# Designing a minibinder against MazF3

A tryptophan in a loop of the mRNA interferase MazF3, from Actinomycetes, was the landmark of this binding site. Side chains from the third and fourth helices of a 63-residue minibinder gathered around it and around a second tryptophan nearby.

Target sequence: MREVCLARLDKTRPVVILTRAAAREAMTKVTVAPITSTVKGLSSEVPVGPAEGLDHACAISLDNVLTIPSSRLGRTLGLLSPAQEKALARAIVLAYDWSEWDPLDLGRVSSRDRIG

Starting binder: SREEMVEELYKLVKKYVDPDMYPQFKVLDNATEKDAEIILKNVRKSKDPAKMLITAAILLDLQ

Co-folded model of the target and the binder:
Amino acid sequence: MREVCLARLDKTRPVVILTRAAAREAMTKVTVAPITSTVKGLSSEVPVGPAEGLDHACAISLDNVLTIPSSRLGRTLGLLSPAQEKALARAIVLAYDWSEWDPLDLGRVSSRDRIG
Amino acid sequence: SREEMVEELYKLVKKYVDPDMYPQFKVLDNATEKDAEIILKNVRKSKDPAKMLITAAILLDLQ
Repeated sequence: MREVCLARLDKTRPVVILTRAAAREAMTKVTVAPITSTVKGLSSEVPVGPAEGLDHACAISLDNVLTIPSSRLGRTLGLLSPAQEKALARAIVLAYDWSEWDPLDLGRVSSRDRIG
Repeated sequence: SREEMVEELYKLVKKYVDPDMYPQFKVLDNATEKDAEIILKNVRKSKDPAKMLITAAILLDLQ
């Protein structure tokens, strides 16, 4: 699950860490998406709130993905849910106009994992 | 072929992306031929190829 944490940007703001944990161990930079309390209702936004450690309803803004030094990351606030991670993929596709790419179809899970 | 397209993607990563971020792109080894084709098409038409490559790697990881 992707982490929600504080980060030192222009000021201290909450972010979602987009770079997976294993890759981060070998990197000095990390890609994040900022979290804003100014919710616009855009398809490129993913709702987040108290369940992820925030004090009120907010949104992850996938229009404003940025890469920062890992040393700028601060306290962990929480984790995204599986549903929110699926919404991240859809929001990234929409924010950057990924044509023909269906995020729900990427790297399909084996049929064994789907039998339920 | 898938392998030729993945090699081309790695060339684009070397051209546009900070070497510190190369570990993020190891996921390209797992890209299907269809995914690699989509990534190549979108990166080539983009005004910001580095961001497109980075977001493509994140999308492959979110699967």

All structures and binding effects described here were computed, and none were measured.

The tryptophans were target W98 and W101. Binder helix 4 also lay along the target helix carrying A89, I92 and Y96, while binder helix 2 met the region around target M27. Each variant was made from the baseline, the best design so far, and compared with it.

## Helix 2 and the middle of helix 4

Consider Q24I/K45N, which worsened predicted binding. Binder Q24 had rested against target T19 and M27, whereas isoleucine kept only M27. Binder K45 had only grazed target S99, and asparagine found no lasting partner. Elsewhere, binder I54 left target T31, and binder D61 gained a salt bridge to target R2. Neither swap was kept.

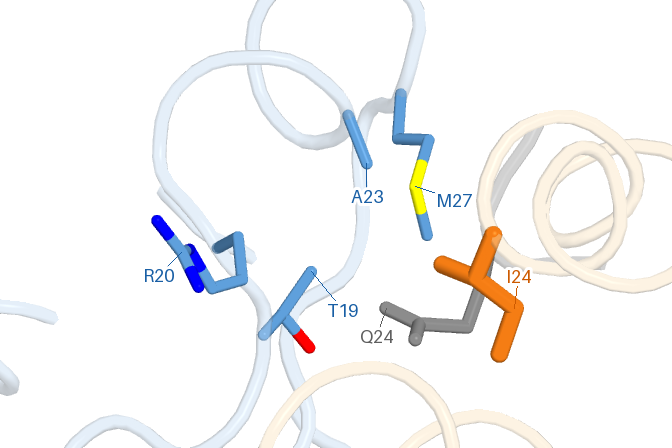
Q24I is shown near target T19 and M27, with the old side chain in gray, the new one in orange and target residues in blue. Throughout, dashed lines are the polar contacts of just the one model drawn; the text follows the consensus of the predictions, so the two can differ.

Introducing T55F/I58A lowered predicted binding sharply. The phenylalanine reached target V65 as well as I92 and Y96, but could not make the threonine's hydrogen bond to target W98. Alanine at binder position 58 gave up contact with target L18 and T31, leaving a backbone hydrogen bond to target R2. Too much bulk at one position or too little at the other could have been responsible.

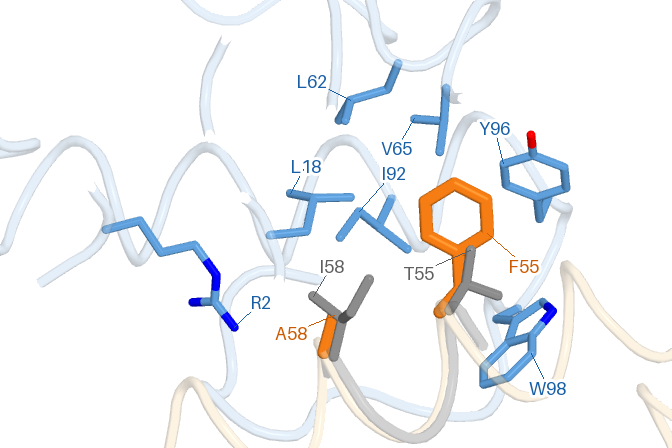
T55F/I58A is shown among target R2, L18, V65, I92, Y96 and W98.

The outcome of I58L/D61E for modelled engagement of the target was a loss. Leucine kept target L18 but traded T31 for I92, and the longer glutamate formed its salt bridge with target R2 instead of R20. Farther away, binder D20 lost its hydrogen bonds to the backbone of target T28 and K29, suggesting that even conservative swaps could disturb another helix.

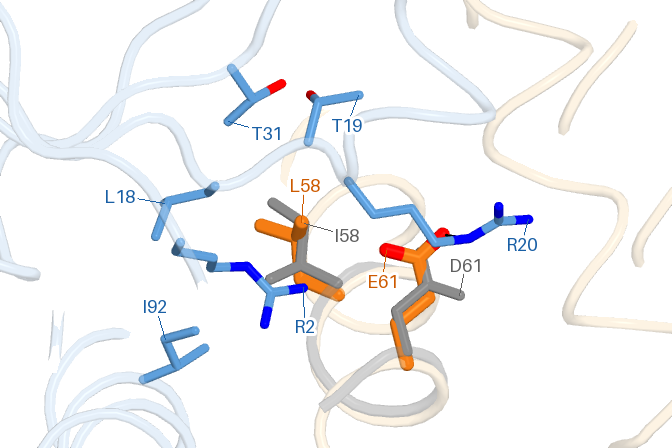
I58L/D61E is shown with target R2, L18, R20, T31 and I92.

With P23I/I54M, the binder's predicted affinity fell. Binder P23 had fitted against target A26 and M27, but isoleucine touched only M27. The methionine left target T31 and merely brushed T67. Binder D20 also lost contacts with target M27 and T28, perhaps because the rigid proline had helped to position that part of helix 2.

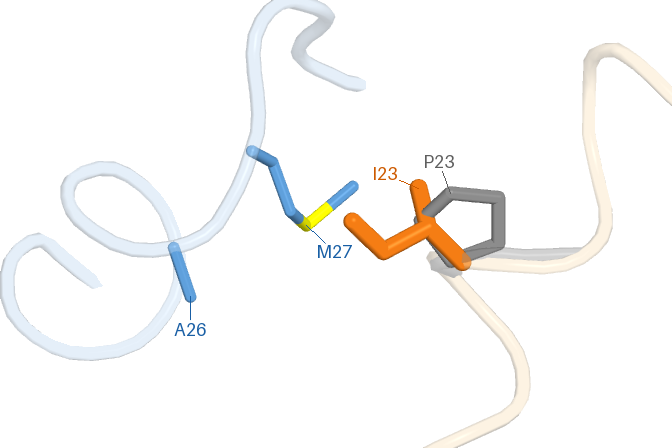
P23I is shown beside target A26 and M27, with the old binder laid onto the new pose.

Consider next P23W/Q63D, which made computed binding far worse. The large indole lay against target A22, A23 and A26 and lost M27, and binder D20 lost its hydrogen bonds to the target backbone. At the binder's C terminus, aspartate gave up target L106 for glancing contacts with R20 and R108. Both replacements of the proline thus coincided with a disturbed D20, though neither was tested alone.

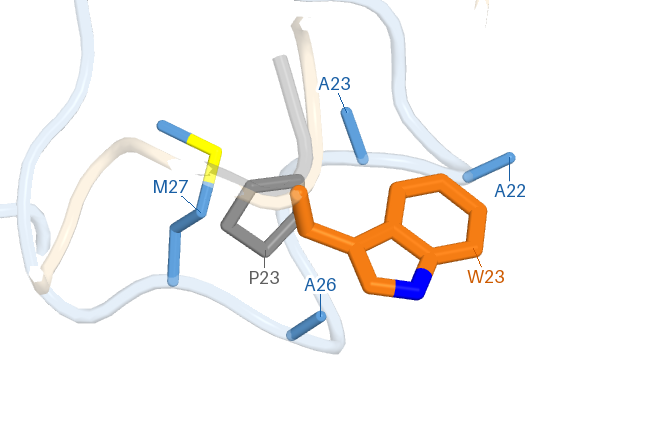
P23W is shown with target A22, A23, A26 and M27.

Introducing Q24E/D61Y lowered predicted binding. The glutamate kept the glutamine's contacts and added a hydrogen bond to target T19. The tyrosine lay against target R20 and R114 but, being uncharged, could not replace the aspartate's salt bridge. Either the new charge at binder position 24 or the missing one at 61 may have outweighed the added contacts.

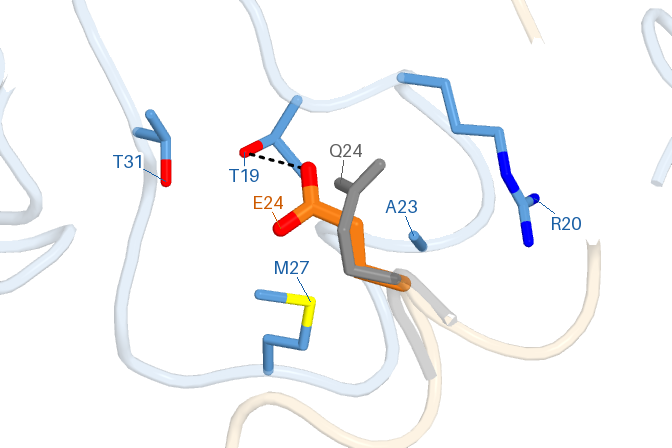
Q24E is shown near target T19, R20 and M27.

## Around the target's tryptophans

The outcome of K41Y/L59I for predicted binding was essentially no change, and the starting design remained the baseline. Tyrosine dropped the lysine's salt bridge to target E100 and found no replacement. Isoleucine held target I92, W101 and L106 but lost A89, V93 and W98, while binder T55 lost its hydrogen bond to W98. The contacts did not explain why these losses cost so little.

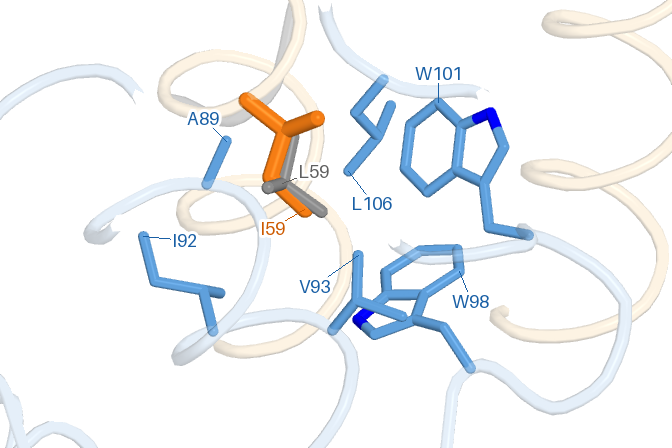
L59I is shown among target A89, I92, V93, W98, W101 and L106.

When the binder was modified by M21K/I38F, its modelled affinity fell steeply. Binder M21 had lain against target M27 and T67, whereas the charged lysine settled on nothing. Phenylalanine added target W98 to the isoleucine's contacts with E100 and W101. However, the binder shifted on the target, and binder D18 lost its salt bridge to target K29. Either swap might have driven the shift.

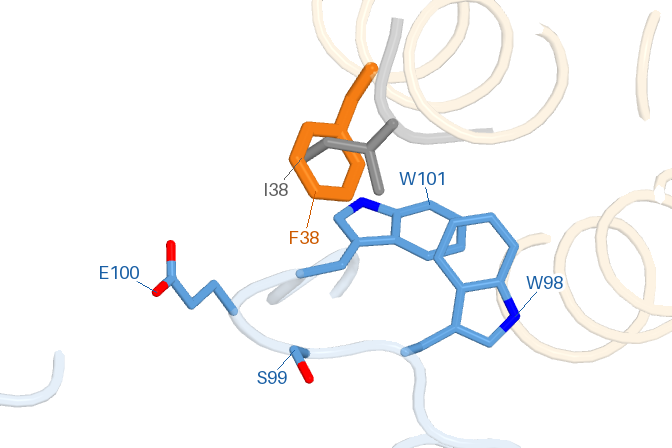
I38F is shown beside target W98, E100 and W101.

Consider T55L/A56G, which improved predicted binding. Leucine kept target I92 and Y96 while giving up the hydrogen bond to W98. Glycine only skimmed target W98, where alanine had met both tryptophans. Binder M52 gained target Y96, and binder K45 gained hydrogen bonds to target D97 and S99. Leucine plausibly suited this nonpolar patch, and glycine may have made room, but their effects were not separated. Both entered the baseline.

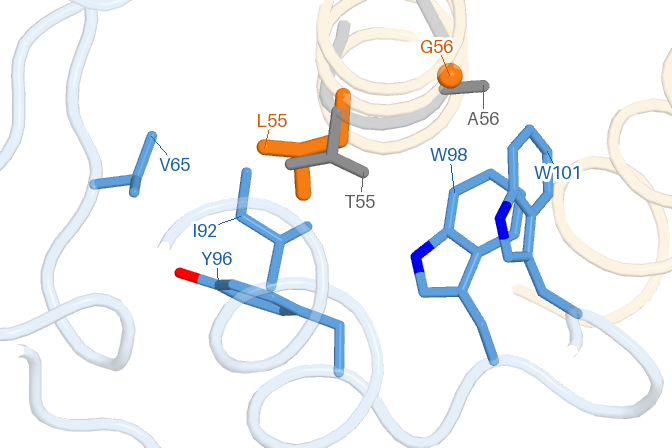
T55L/A56G is shown with target I92, Y96, W98 and W101.

Introducing V27I/N42V raised predicted binding further, and both swaps were carried forward. Binder V27 had made no persistent contact, but the larger isoleucine reached target R20. Valine at binder position 42 stayed against target W98 without the asparagine's hydrogen bonds to S99. Binder K45 lost its new hydrogen bonds too, and binder D61 its salt bridge to target R20. Nonpolar fit apparently counted for more than these polar links, for which water competes.

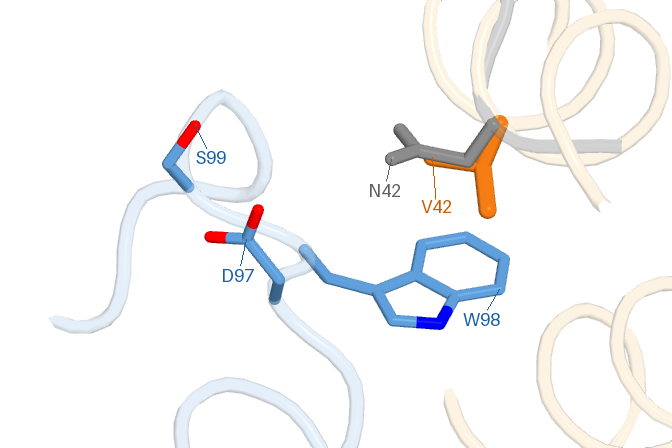
N42V is shown next to target D97, W98 and S99.

## Target T31 and the end of helix 4

The outcome of I54N for modelled engagement was an improvement, and it joined the baseline. Isoleucine had simply leaned on T31, in a target strand, whereas asparagine formed a hydrogen bond with it. Helix 2 also gained contacts, between binder P23 and target A23 and between binder Q24 and target T19 and R20, although links to target V65 and T67 were lost. This lone swap earned the credit, probably because an amide suited the polar threonine.

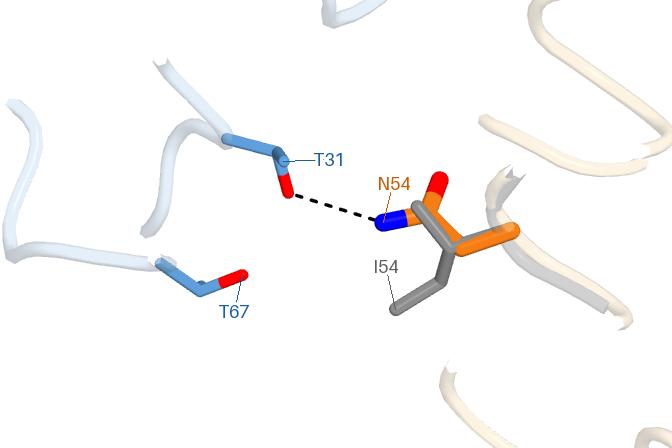
I54N is shown with target T31 and T67.

With I39V/L62N, predicted affinity fell a long way. The shorter valine kept target W98 but no longer reached W101. Binder L62 had nestled among target R2, E85, L88 and A89, while asparagine made only faint contacts in that area. Both swaps removed nonpolar surface from the interface, a likely source of the loss.

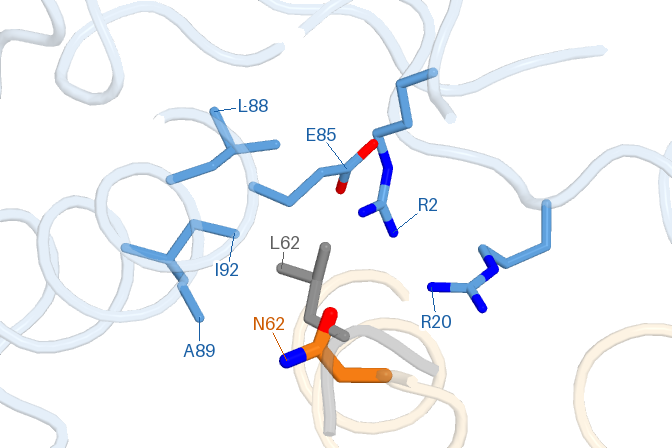
L62N is shown among target R2, R20, E85, L88 and A89.

Consider D20N/L62Q, which greatly worsened computed binding. Asparagine still formed a hydrogen bond with target T28, but lost the aspartate's bonds to the backbone of T28 and K29 and its contact with M27. A carboxylate accepts hydrogen bonds through both oxygens, which an amide cannot fully mimic. Glutamine retained only target A89 from the leucine's surroundings, so either swap could have been costly.

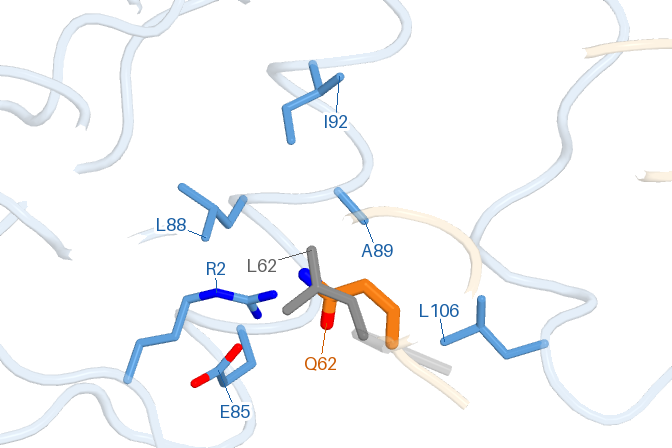
L62Q is shown with target R2, E85, L88 and A89.

Introducing D35F/N54L lowered predicted binding severely. Phenylalanine touched target W98 and G107 in addition to the aspartate's partner, W101. Leucine returned binder position 54 to a nonpolar contact with target T31, and binder Q24 lost its hydrogen bonds with target R20. This partial reversal of what I54N had brought may explain the result, though the phenylalanine could have contributed.

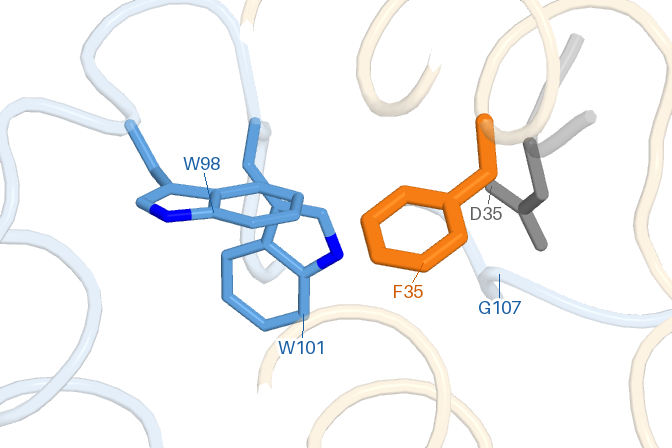
D35F is shown near target W98, W101 and G107.

## Along helix 4 and across to helix 3

The outcome of D35L/M52E for predicted binding was a large loss. Binder D35 had touched target W101, and binder M52 had lain against target Y96 and W98. The variant could not be placed reliably on the target, so its contacts were unknown. Burying a negative charge against aromatic rings was a plausible cause, but the glutamate was not tested alone.

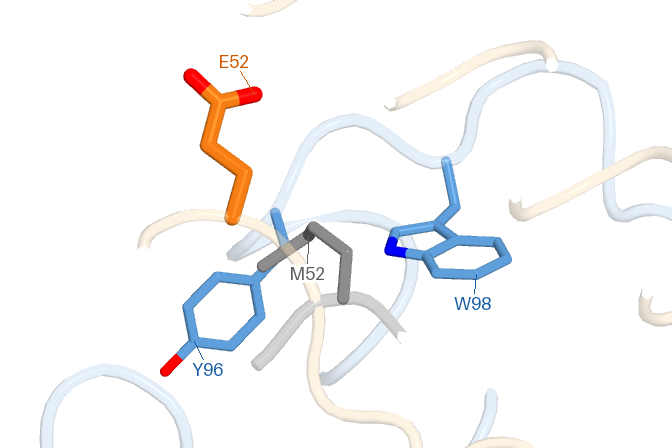
M52E is shown beside target Y96 and W98, with the variant laid onto the earlier design's pose.

When L62V was the only change, modelled affinity fell. Valine kept target A89 but lost R2, E85 and L88. Hydrophobic character alone was evidently insufficient. Taken with the asparagine and glutamine variants, this suggested that binder position 62 needed both the reach and the nonpolar surface of leucine.

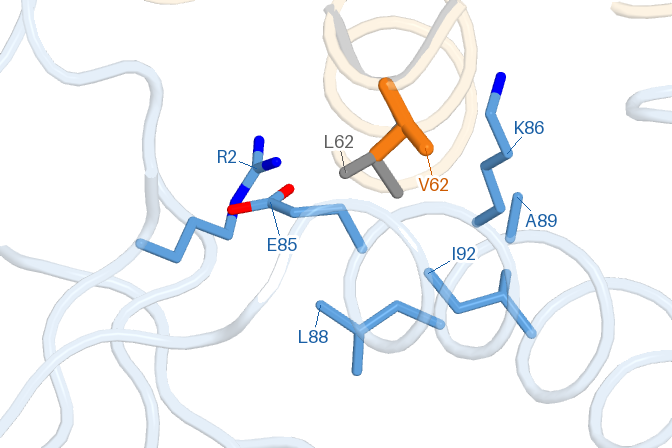
L62V is shown among target R2, E85, L88 and A89.

Consider D61W, which left predicted binding much worse. In this baseline, binder D61 formed a salt bridge with target R2 and rested against R20. Tryptophan kept only the R20 contact, and binder P23 and Q24 lost their backbone hydrogen bonds to that arginine. A small acidic side chain seemed to suit this basic spot, in line with the earlier glutamate and tyrosine variants.

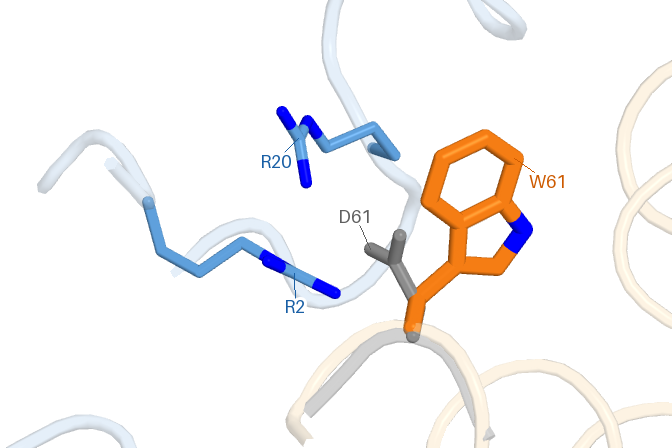
D61W is shown with target R2 and R20.

Introducing L60K lowered computed binding drastically. Binder L60 had touched target W101, and with lysine no dependable bound arrangement emerged. The old contact alone hardly explained so large an effect. The leucine may also have supported the binder's own fold, where a buried charge would be poorly tolerated.

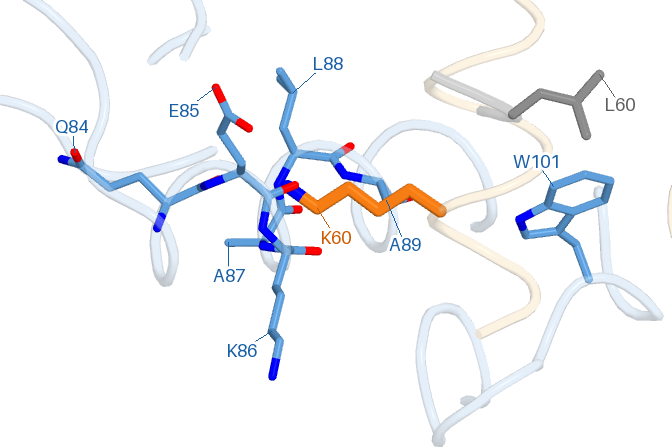
L60K is shown with target E85, L88, A89 and W101, with the variant laid onto the earlier design's pose.

The outcome of D35R/I38L for modelled engagement was a loss. Arginine kept target W101 and added a salt bridge to target D105. Leucine kept target E100 and W101 but lost W98, which binder I38 reached in this baseline, and binder Q63 parted from W101. The new charge pair apparently failed to offset a looser fit around the tryptophans.

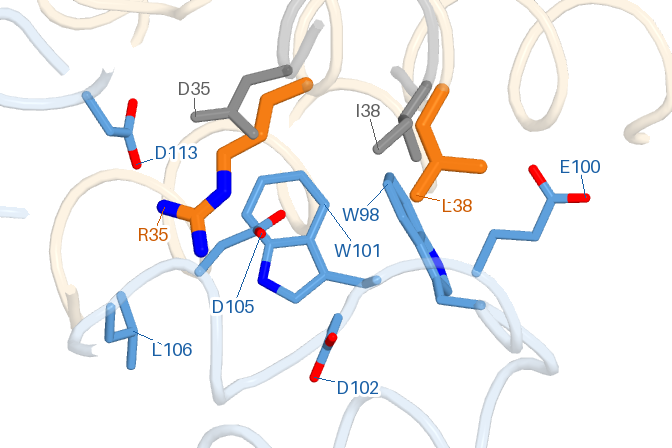
D35R/I38L is shown with target W98, E100, W101 and D105.

## The whole interface

The best design carried V27I/N42V/I54N/T55L/A56G and was predicted to bind far better than the starting binder, with a confidently modelled interface.

Final binder: SREEMVEELYKLVKKYVDPDMYPQFKILDNATEKDAEIILKVVRKSKDPAKMLNLGAILLDLQ

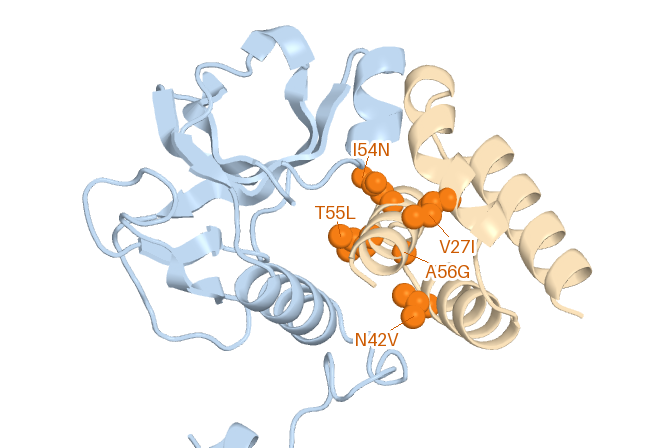
The whole final complex is shown with the target in pale blue, the binder in pale orange and the side chains that differ from the start as orange spheres.

The predictions favored a largely aliphatic face against target I92, Y96, W98 and W101, supplied by binder I38, I39, V42, M52, L55, L59 and L60. Leucine at binder position 55 was favored together with glycine at 56, and valine at 42 together with isoleucine at 27, which reached target R20. Binder I58 covered target L18, and position 62 did best with a leucine reaching target L88 and A89.

Around that face, the predictions favored particular polar partners: asparagine at binder position 54 for target T31, aspartate at 20 for the backbone of target T28 and K29, and aspartate at 61 for target R2. They also favored keeping binder M21, P23 and Q24 around target M27. The salt bridge from binder K41 and the hydrogen bonds to target S99 appeared dispensable.

The clearest things to avoid, each predicted to weaken binding on its own, were lysine at binder position 60, tryptophan at 61 and valine at 62. Paired swaps argued less directly against charges at 21 and 52, polar side chains at 62, and aromatic rings at 23, 35, 38 and 55, even where a ring touched more of the target.